# An antibody against a phage portal protein

A phenylalanine, flanked by leucines and preceded in sequence by a run of aspartates, marks this site on a phage portal protein from Paenibacillaceae. All structures and binding effects described here come from computation, and none has been measured.

Target sequence: MSLNDSVKAIAEGCVNAMKLADVMPGVVVSAGPLVVRADQRLNLDDDFLIVPEHLTEQKLVIGGSEILLRKGLEAGDRVVLIRQQGALNFYVAGRLAP

Starting antibody Fv: VH: QVQLQESGPGLVKPSETLSLTCTVSGFLVGDDFWHWVRQAPGKGLEWLGVIAGDGETAYNTPFTSRLTISVDTSKNQFSLKLSSVTAADTAVYYCARMGSGDDNHWGQGTLVTVSS VL: EIVLTQSPDFQSVTPKEKVTITCRASQSVGDRLHWYQQKPDQSPKLLIKHATSLQSGIPSRFSGSGSGTDFTLTINSLEAEDAATYYCQQHLNGTSTFGQGTKLEIK

Predicted complex (target, then binder):
Amino acid sequence: MSLNDSVKAIAEGCVNAMKLADVMPGVVVSAGPLVVRADQRLNLDDDFLIVPEHLTEQKLVIGGSEILLRKGLEAGDRVVLIRQQGALNFYVAGRLAP
Amino acid sequence: QVQLQESGPGLVKPSETLSLTCTVSGFLVGDDFWHWVRQAPGKGLEWLGVIAGDGETAYNTPFTSRLTISVDTSKNQFSLKLSSVTAADTAVYYCARMGSGDDNHWGQGTLVTVSS
Amino acid sequence: EIVLTQSPDFQSVTPKEKVTITCRASQSVGDRLHWYQQKPDQSPKLLIKHATSLQSGIPSRFSGSGSGTDFTLTINSLEAEDAATYYCQQHLNGTSTFGQGTKLEIK
């Protein structure tokens, strides 16, 4: 192994040890319970997921009728995931357009 | 159906490394998160750490200097190494998948005794 | 590190009575609090996930409540097979801790 190869390996090791945040695609596998497949590989259950309020369902009840103001995540939804720096959890940043 | 089974030596000498392997069947180890938990005789459960199928880990704080968890996708296994053991590390060691419902699976547990 | 403190450590209970076990977290875990049952010489069994969600195959006499830092496992009308040790678990941000356990015995 050359000196250049050794320096590169050390530098790569240092960067990997920082566990930097990463952005990846995901697909909602199920919504109750929430399961998201990250990068077509890892199945994330909701213990590893942070869902912002704008991706949760909101309804109002007016006069005995329900009005859906915001749909929650549904199976098949494509999402953007952000892997939190230094942790094994993922923020669901948003739902992609169809 | 998913099954997990711990294997490894039941006796380890003080100051040496405790090494265990969990063999996963019915599911690809690369596609999920896998945990190690231990229980000293007569004591409660102690979470040790987790590994993602892609190799990323998180460890319980007291173990960060002694614990290594690894995954071998070719054998569909994940492993635990705990260095510099003492009698306090005597416990039943469990491997586990901690999903909801039918995705929550534990091994049967294996007793590891740390003794001269 | 998030410490979970269960109460009581031990309880002896008459069958058919209501049992309440509490778990207090040292900082908020939202709803990321789970309950396990462990019988002697057996692996732990998940009862309740996310504070309140009863898992498939678990009798309806088990229920959970709470959020944030204070959580309760309730067993309505205790059965003989419920004699076991019960653990709360938090799993927030990819790491986890267990409570110290609550042992239930039948009088």

Numbering runs sequentially along each chain. Antibody residues are marked heavy or light, and all others belong to the target. Each trial alters the template, meaning the best design so far.

## The acidic loop and its surroundings

What follows from arginine in place of heavy Gly101, tyrosine in place of light Arg32 and arginine in place of light Asn93? Predicted binding stays about the same, and the template stands. The new heavy and light arginines reach Val35 and Asn89, respectively. The tyrosine gives up hydrogen bonds to the backbone of Asp46 and Leu49, and light His34 and light Lys49 also lose polar contacts. Gains and losses may cancel.

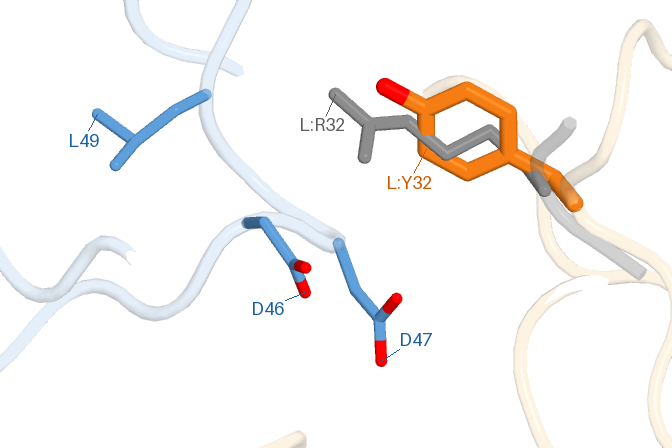
Tyrosine in place of light Arg32 near Asp46, Asp47 and Leu49, with the old side chain gray, the new orange and target residues blue. Dashes in these pictures mark polar contacts in a single prediction; the text follows the consensus of the predictions, so the two can differ.

How does lysine in place of light Arg32 fare? By the model, binding is about as likely as before, so arginine stays. Lysine keeps the hydrogen bond to the Asp46 backbone and adds a salt bridge to that residue, but loses the bond to Leu49.

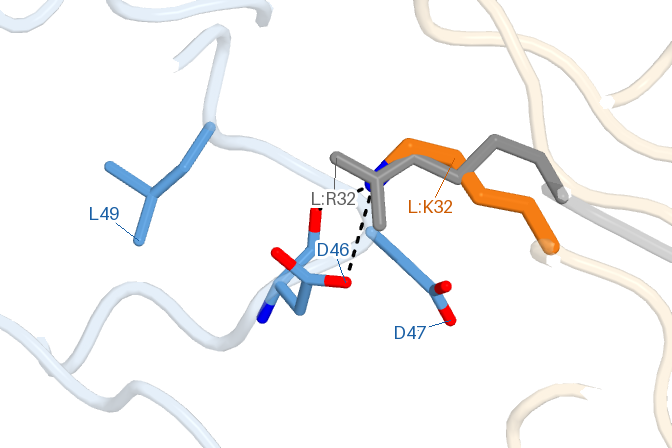
Lysine in place of light Arg32, beside target Asp46, Asp47 and Leu49.

## The hydrophobic patch and its rim

What does tyrosine in place of heavy Thr57 do? It has little predicted effect and is not kept. The backbone hydrogen bond to Lys19 disappears, and the ring only grazes Lys19 and Leu88, suggesting that this bond matters little here.

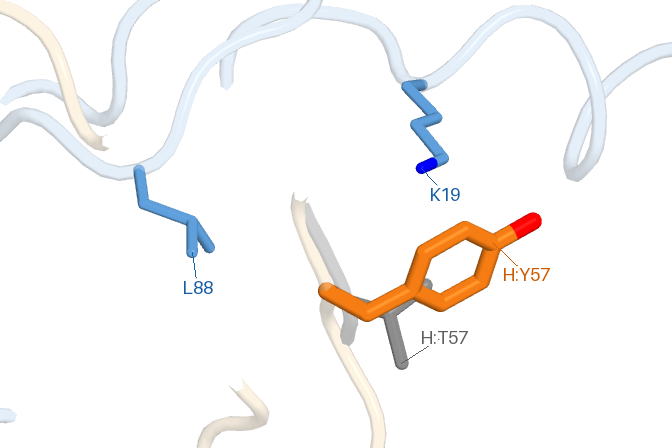
Tyrosine in place of heavy Thr57, with target Lys19 and Leu88.

What about tryptophan in place of heavy Val50? Predicted binding is essentially unchanged, and valine remains. The large ring rests against Phe48 and Leu88, which valine hardly reaches, but heavy Ala58 loses Leu88, perhaps offsetting the gain.

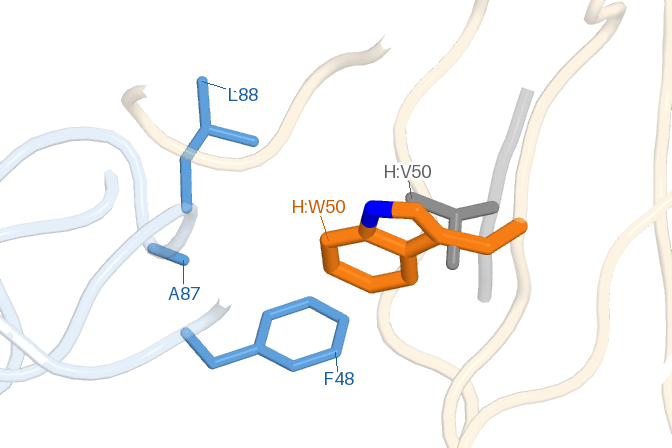
Tryptophan in place of heavy Val50, with target Phe48, Ala87 and Leu88.

How does the design respond to serine in place of heavy Asp31? The model finds it about equally likely to bind, so the template holds. Serine adds a hydrogen bond to the Arg41 backbone. The existing bond to Asn43 survives, as it joins backbone to backbone and needs no particular side chain.

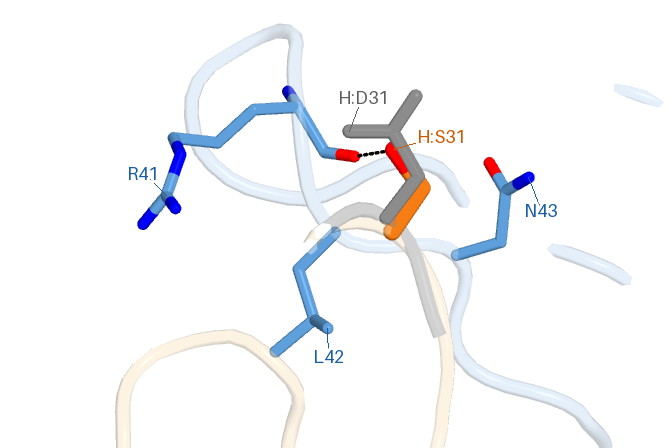
Serine in place of heavy Asp31, near target Arg41, Leu42 and Asn43.

What comes of leucine in place of heavy Phe33? This change is predicted to improve binding and enters the template. Leucine meets the same Leu44, Phe48 and Leu88, while heavy Val50 now reaches Phe48 and heavy Ala52 reaches Leu88. Heavy Ala58 loses Leu88, and light Lys49 loses its salt bridge to Asp45. A smaller side chain that is still hydrophobic may let its neighbors settle onto the patch.

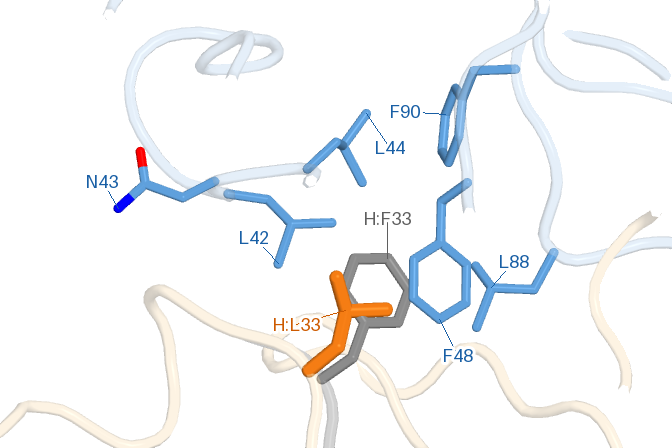
Leucine in place of heavy Phe33, among target Leu42, Asn43, Leu44, Phe48, Leu88 and Phe90.

What happens with serine in place of heavy Asp31, proline in place of heavy Leu33 and isoleucine in place of light His91? Binding becomes far less likely by the model, and the set is dropped. Serine preserves the backbone bond to Asn43. Proline retains Phe48 but loses Leu44 and Leu88, while isoleucine retains Asp47 but loses Phe48. Thinner hydrophobic packing is a plausible cause, though this trial isolates no single change.

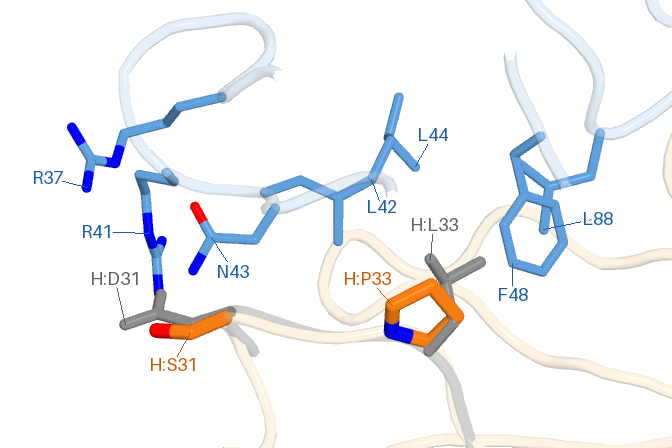
Proline in place of heavy Leu33 and serine in place of heavy Asp31, with target Arg37, Arg41, Leu42, Asn43, Leu44, Phe48 and Leu88.

How does alanine in place of light Gly94 fare? It is predicted to impair binding, so glycine stays. Where glycine makes only faint contact, alanine lies against Phe48 and Leu88 and bonds through its backbone to Asn89. These added contacts do not explain the decline.

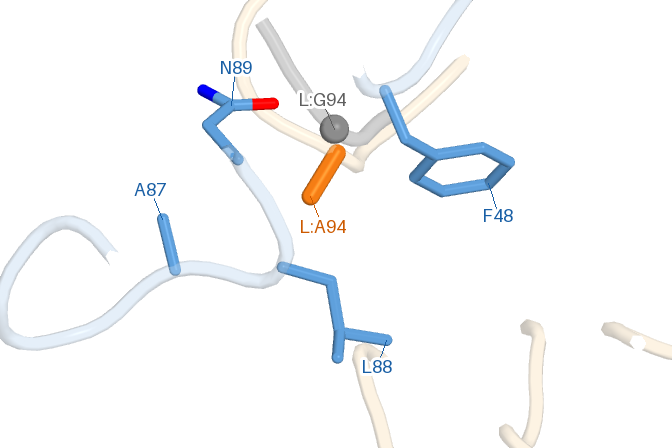
Alanine in place of light Gly94, near target Phe48, Ala87, Leu88 and Asn89.

What is the effect of aspartate in place of heavy Gly53? The model predicts greatly impaired binding, and the change is discarded. Like glycine, aspartate scarcely meets the target. Salt bridges form elsewhere to Arg41 and Arg83, but heavy Leu33 shifts from Leu44 to Leu42 and heavy Ala52 loses Leu42. The loop may need glycine to position its hydrophobic neighbors.

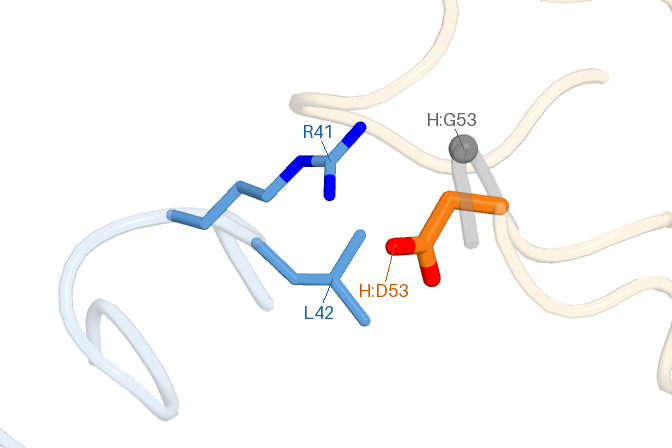
Aspartate in place of heavy Gly53, beside target Arg41 and Leu42.

What does tryptophan in place of heavy Asp31 do? The design is less likely to bind, by the model, and is set aside. The ring adds contact with Arg37 and Arg41, and the Asn43 backbone bond persists. Since serine is tolerated here, bulk seems a likelier problem than lost charge.

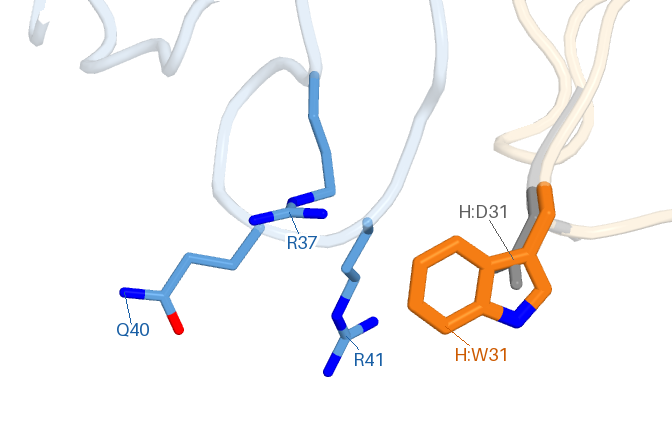
Tryptophan in place of heavy Asp31, with target Arg37, Gln40 and Arg41.

## Across the patch and the acidic loop

What follows from leucine in place of heavy Ala58, tyrosine in place of heavy Gly99 and tryptophan in place of light Arg32? Together they are predicted to impair binding severely, and none is kept. In the template, the alanine and glycine just brush Leu88 and Asp45, and the arginine lies against Asp46. The variant cannot be placed reliably on the target, so crowding by the larger side chains is only a guess.

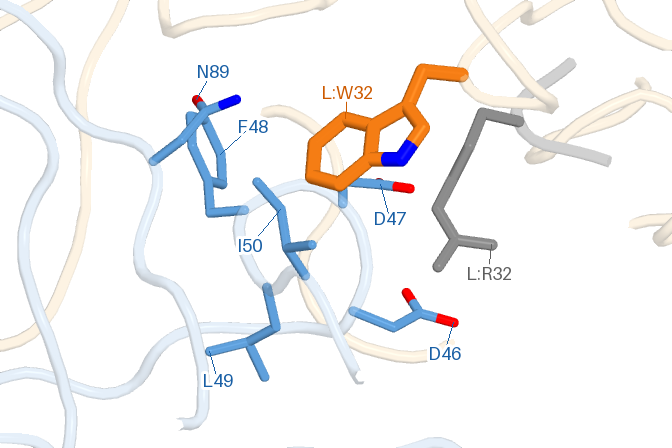
Tryptophan in place of light Arg32, with target Asp46, Asp47, Phe48, Leu49, Ile50 and Asn89.

What about asparagine in place of heavy Asp31, phenylalanine in place of heavy Leu33 and leucine in place of light His91? By the model, binding is less likely, so the template stands. Asparagine keeps the Asn43 backbone bond, while light Leu91 loses Phe48. Phenylalanine covers Leu42, Leu44, Phe48 and Leu88, but heavy Val50 and heavy Ala52 lose their hold. This fits the idea that the ring keeps its neighbors away, although the other changes may contribute.

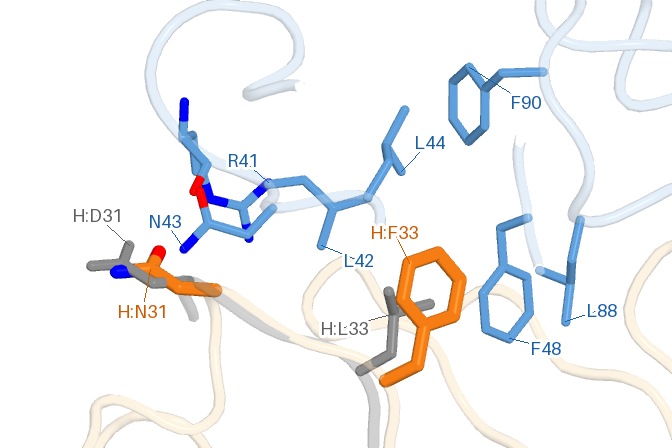
Phenylalanine in place of heavy Leu33 and asparagine in place of heavy Asp31, with target Arg41, Leu42, Asn43, Leu44, Phe48, Leu88 and Phe90.

How does lysine in place of light Arg32 fare on the present template? Predicted binding again holds level, and arginine is retained. Packing against Asp46 gives way to hydrogen bonds with the backbone of Asp46 and Leu49. Either long, positive side chain appears to suit this acidic loop.

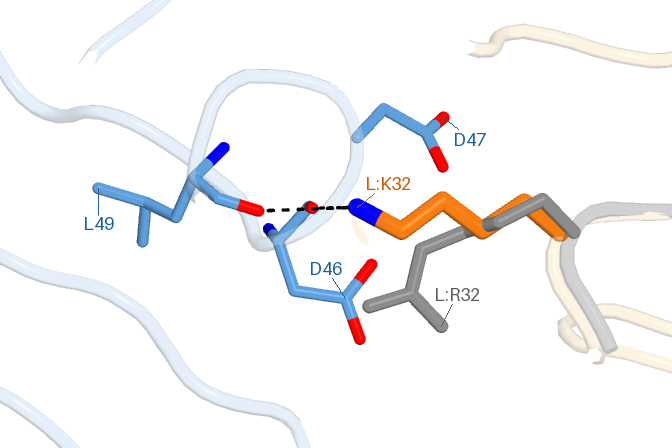
Lysine in place of light Arg32, near target Asp46, Asp47 and Leu49.

What comes of aspartate in place of heavy Leu33? The model makes binding far less likely, so leucine stays. No dependable arrangement of the complex emerges. Leucine sits against Leu44, Phe48 and Leu88, where a carboxylate would probably have to shed its water without finding a polar partner.

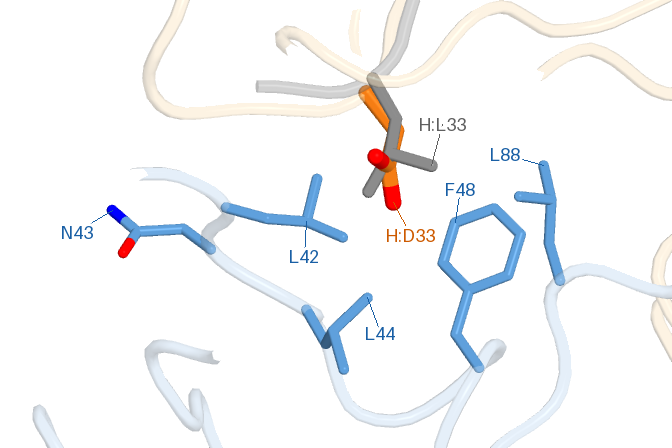
Aspartate in place of heavy Leu33, with target Leu42, Asn43, Leu44, Phe48 and Leu88.

## Around Lys19, Arg83 and Leu88

What happens with tyrosine in place of heavy Asp32, aspartate in place of heavy Glu56 and leucine in place of light Gln55? The combination is predicted to improve binding, and all three changes join the template. Tyrosine turns a glancing contact with Asn43 into packing. Heavy Asp56 keeps the salt bridge to Arg83, adds one to Lys19 and lies against Leu88, so the shorter acid may fit this basic edge better. Light position 55 has no lasting target contact before or after. The credit cannot be assigned to any one change.

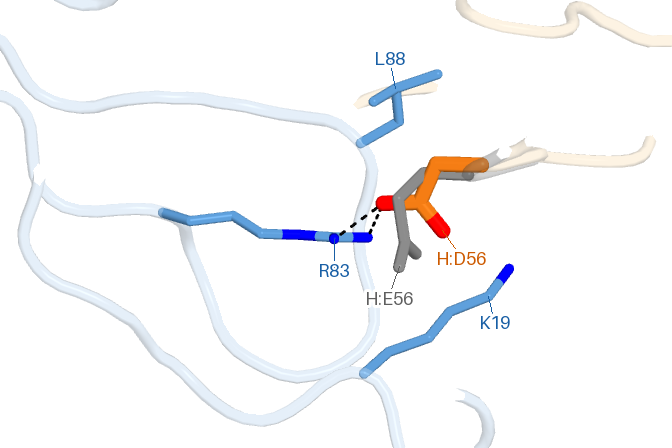
Aspartate in place of heavy Glu56, with target Lys19, Arg83 and Leu88.

What does tyrosine in place of heavy Ala58 do? It is predicted to impair binding and is left out. The ring presses against Leu88, which alanine only skims, but heavy Asp56 loses its own Leu88 contact. The two side chains may compete for space.

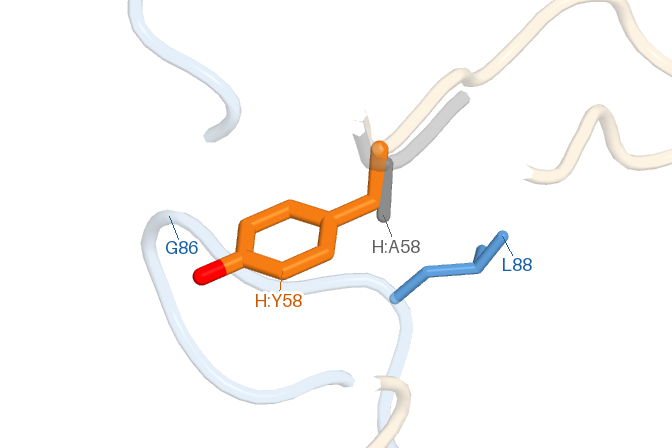
Tyrosine in place of heavy Ala58, beside target Gly86 and Leu88.

## Around Asp45, Asp46 and Asp47

What results from valine in place of heavy Ser100, asparagine in place of light His91 and leucine in place of light Asn93? This design is much less likely to bind, by the model, and is not adopted. Valine meets Asp46 where serine meets Pro33, asparagine loses Phe48, and leucine makes only marginal contact. Asp47 loses its bonds to light His34 and light Lys49. Asp45 gains a salt bridge to heavy Arg97 but also sits near the like charge of heavy Asp103. Poorer pairing of the target's acids may contribute to the drop.

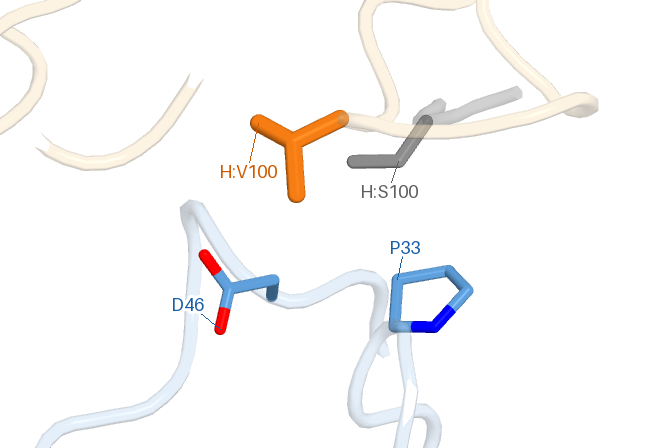
Valine in place of heavy Ser100, with target Pro33 and Asp46.

How does isoleucine in place of light His91 fare alone? Predicted binding is about the same, and histidine stays. Isoleucine keeps Asp47 and loses Phe48, perhaps offset by new hydrogen bonds from light Arg32 and light His50 to Asp47 and a salt bridge from heavy Arg97 to Asp45. With heavy Ser31 also neutral, albeit on another template, proline becomes the likeliest cause of the earlier large loss involving these changes.

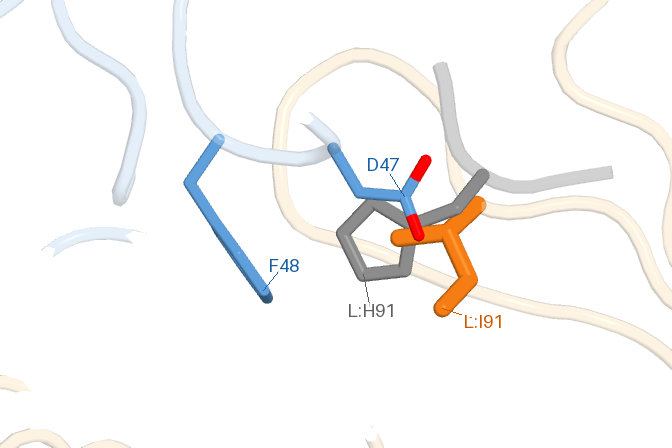
Isoleucine in place of light His91, beside target Asp47 and Phe48.

## The whole interface

The best design carries heavy Tyr32, heavy Leu33, heavy Asp56 and light Leu55. By the model it is far more likely to bind than the starting antibody, though confidence in its interface is only moderate.

Final sequence: VH: QVQLQESGPGLVKPSETLSLTCTVSGFLVGDYLWHWVRQAPGKGLEWLGVIAGDGDTAYNTPFTSRLTISVDTSKNQFSLKLSSVTAADTAVYYCARMGSGDDNHWGQGTLVTVSS VL: EIVLTQSPDFQSVTPKEKVTITCRASQSVGDRLHWYQQKPDQSPKLLIKHATSLLSGIPSRFSGSGSGTDFTLTINSLEAEDAATYYCQQHLNGTSTFGQGTKLEIK

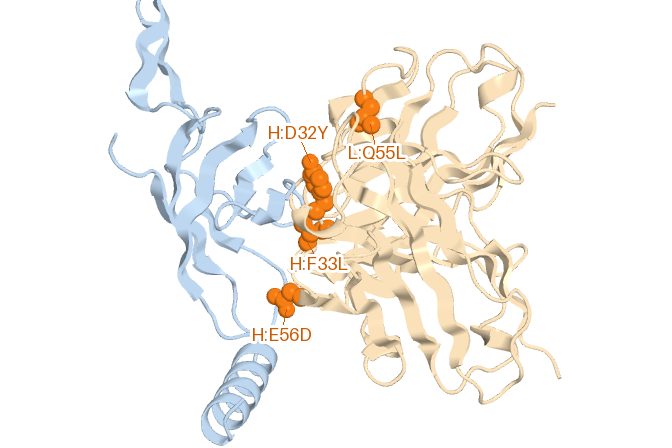
The final complex, with the target pale blue, the antibody pale orange and side chains that differ from the start as orange spheres.

At the center, the predictions favor a medium-sized hydrophobic residue at heavy position 33, against Leu42, Leu44, Phe48 and Leu88. Leucine does best among those tried, supported by heavy His35, heavy Val50 and heavy Ala52.

At the edges, they favor matched charges and hydrogen bonds. Light position 32 takes arginine or lysine, while light His34, light Lys49 and light His50 engage Asp46 and Asp47. Light position 91 accepts histidine or isoleucine. Heavy position 31 binds Asn43 through its backbone and accepts aspartate or serine. Heavy Asp56, facing Lys19 and Arg83, and heavy Tyr32, on Asn43, are favored as a set with light Leu55.

The predictions argue against aspartate, and probably proline, at heavy position 33, against large rings at heavy positions 31 and 58, and for keeping heavy Gly53 and light Gly94. Above all, they favor preserving the fit around the hydrophobic patch over adding contacts at its rim.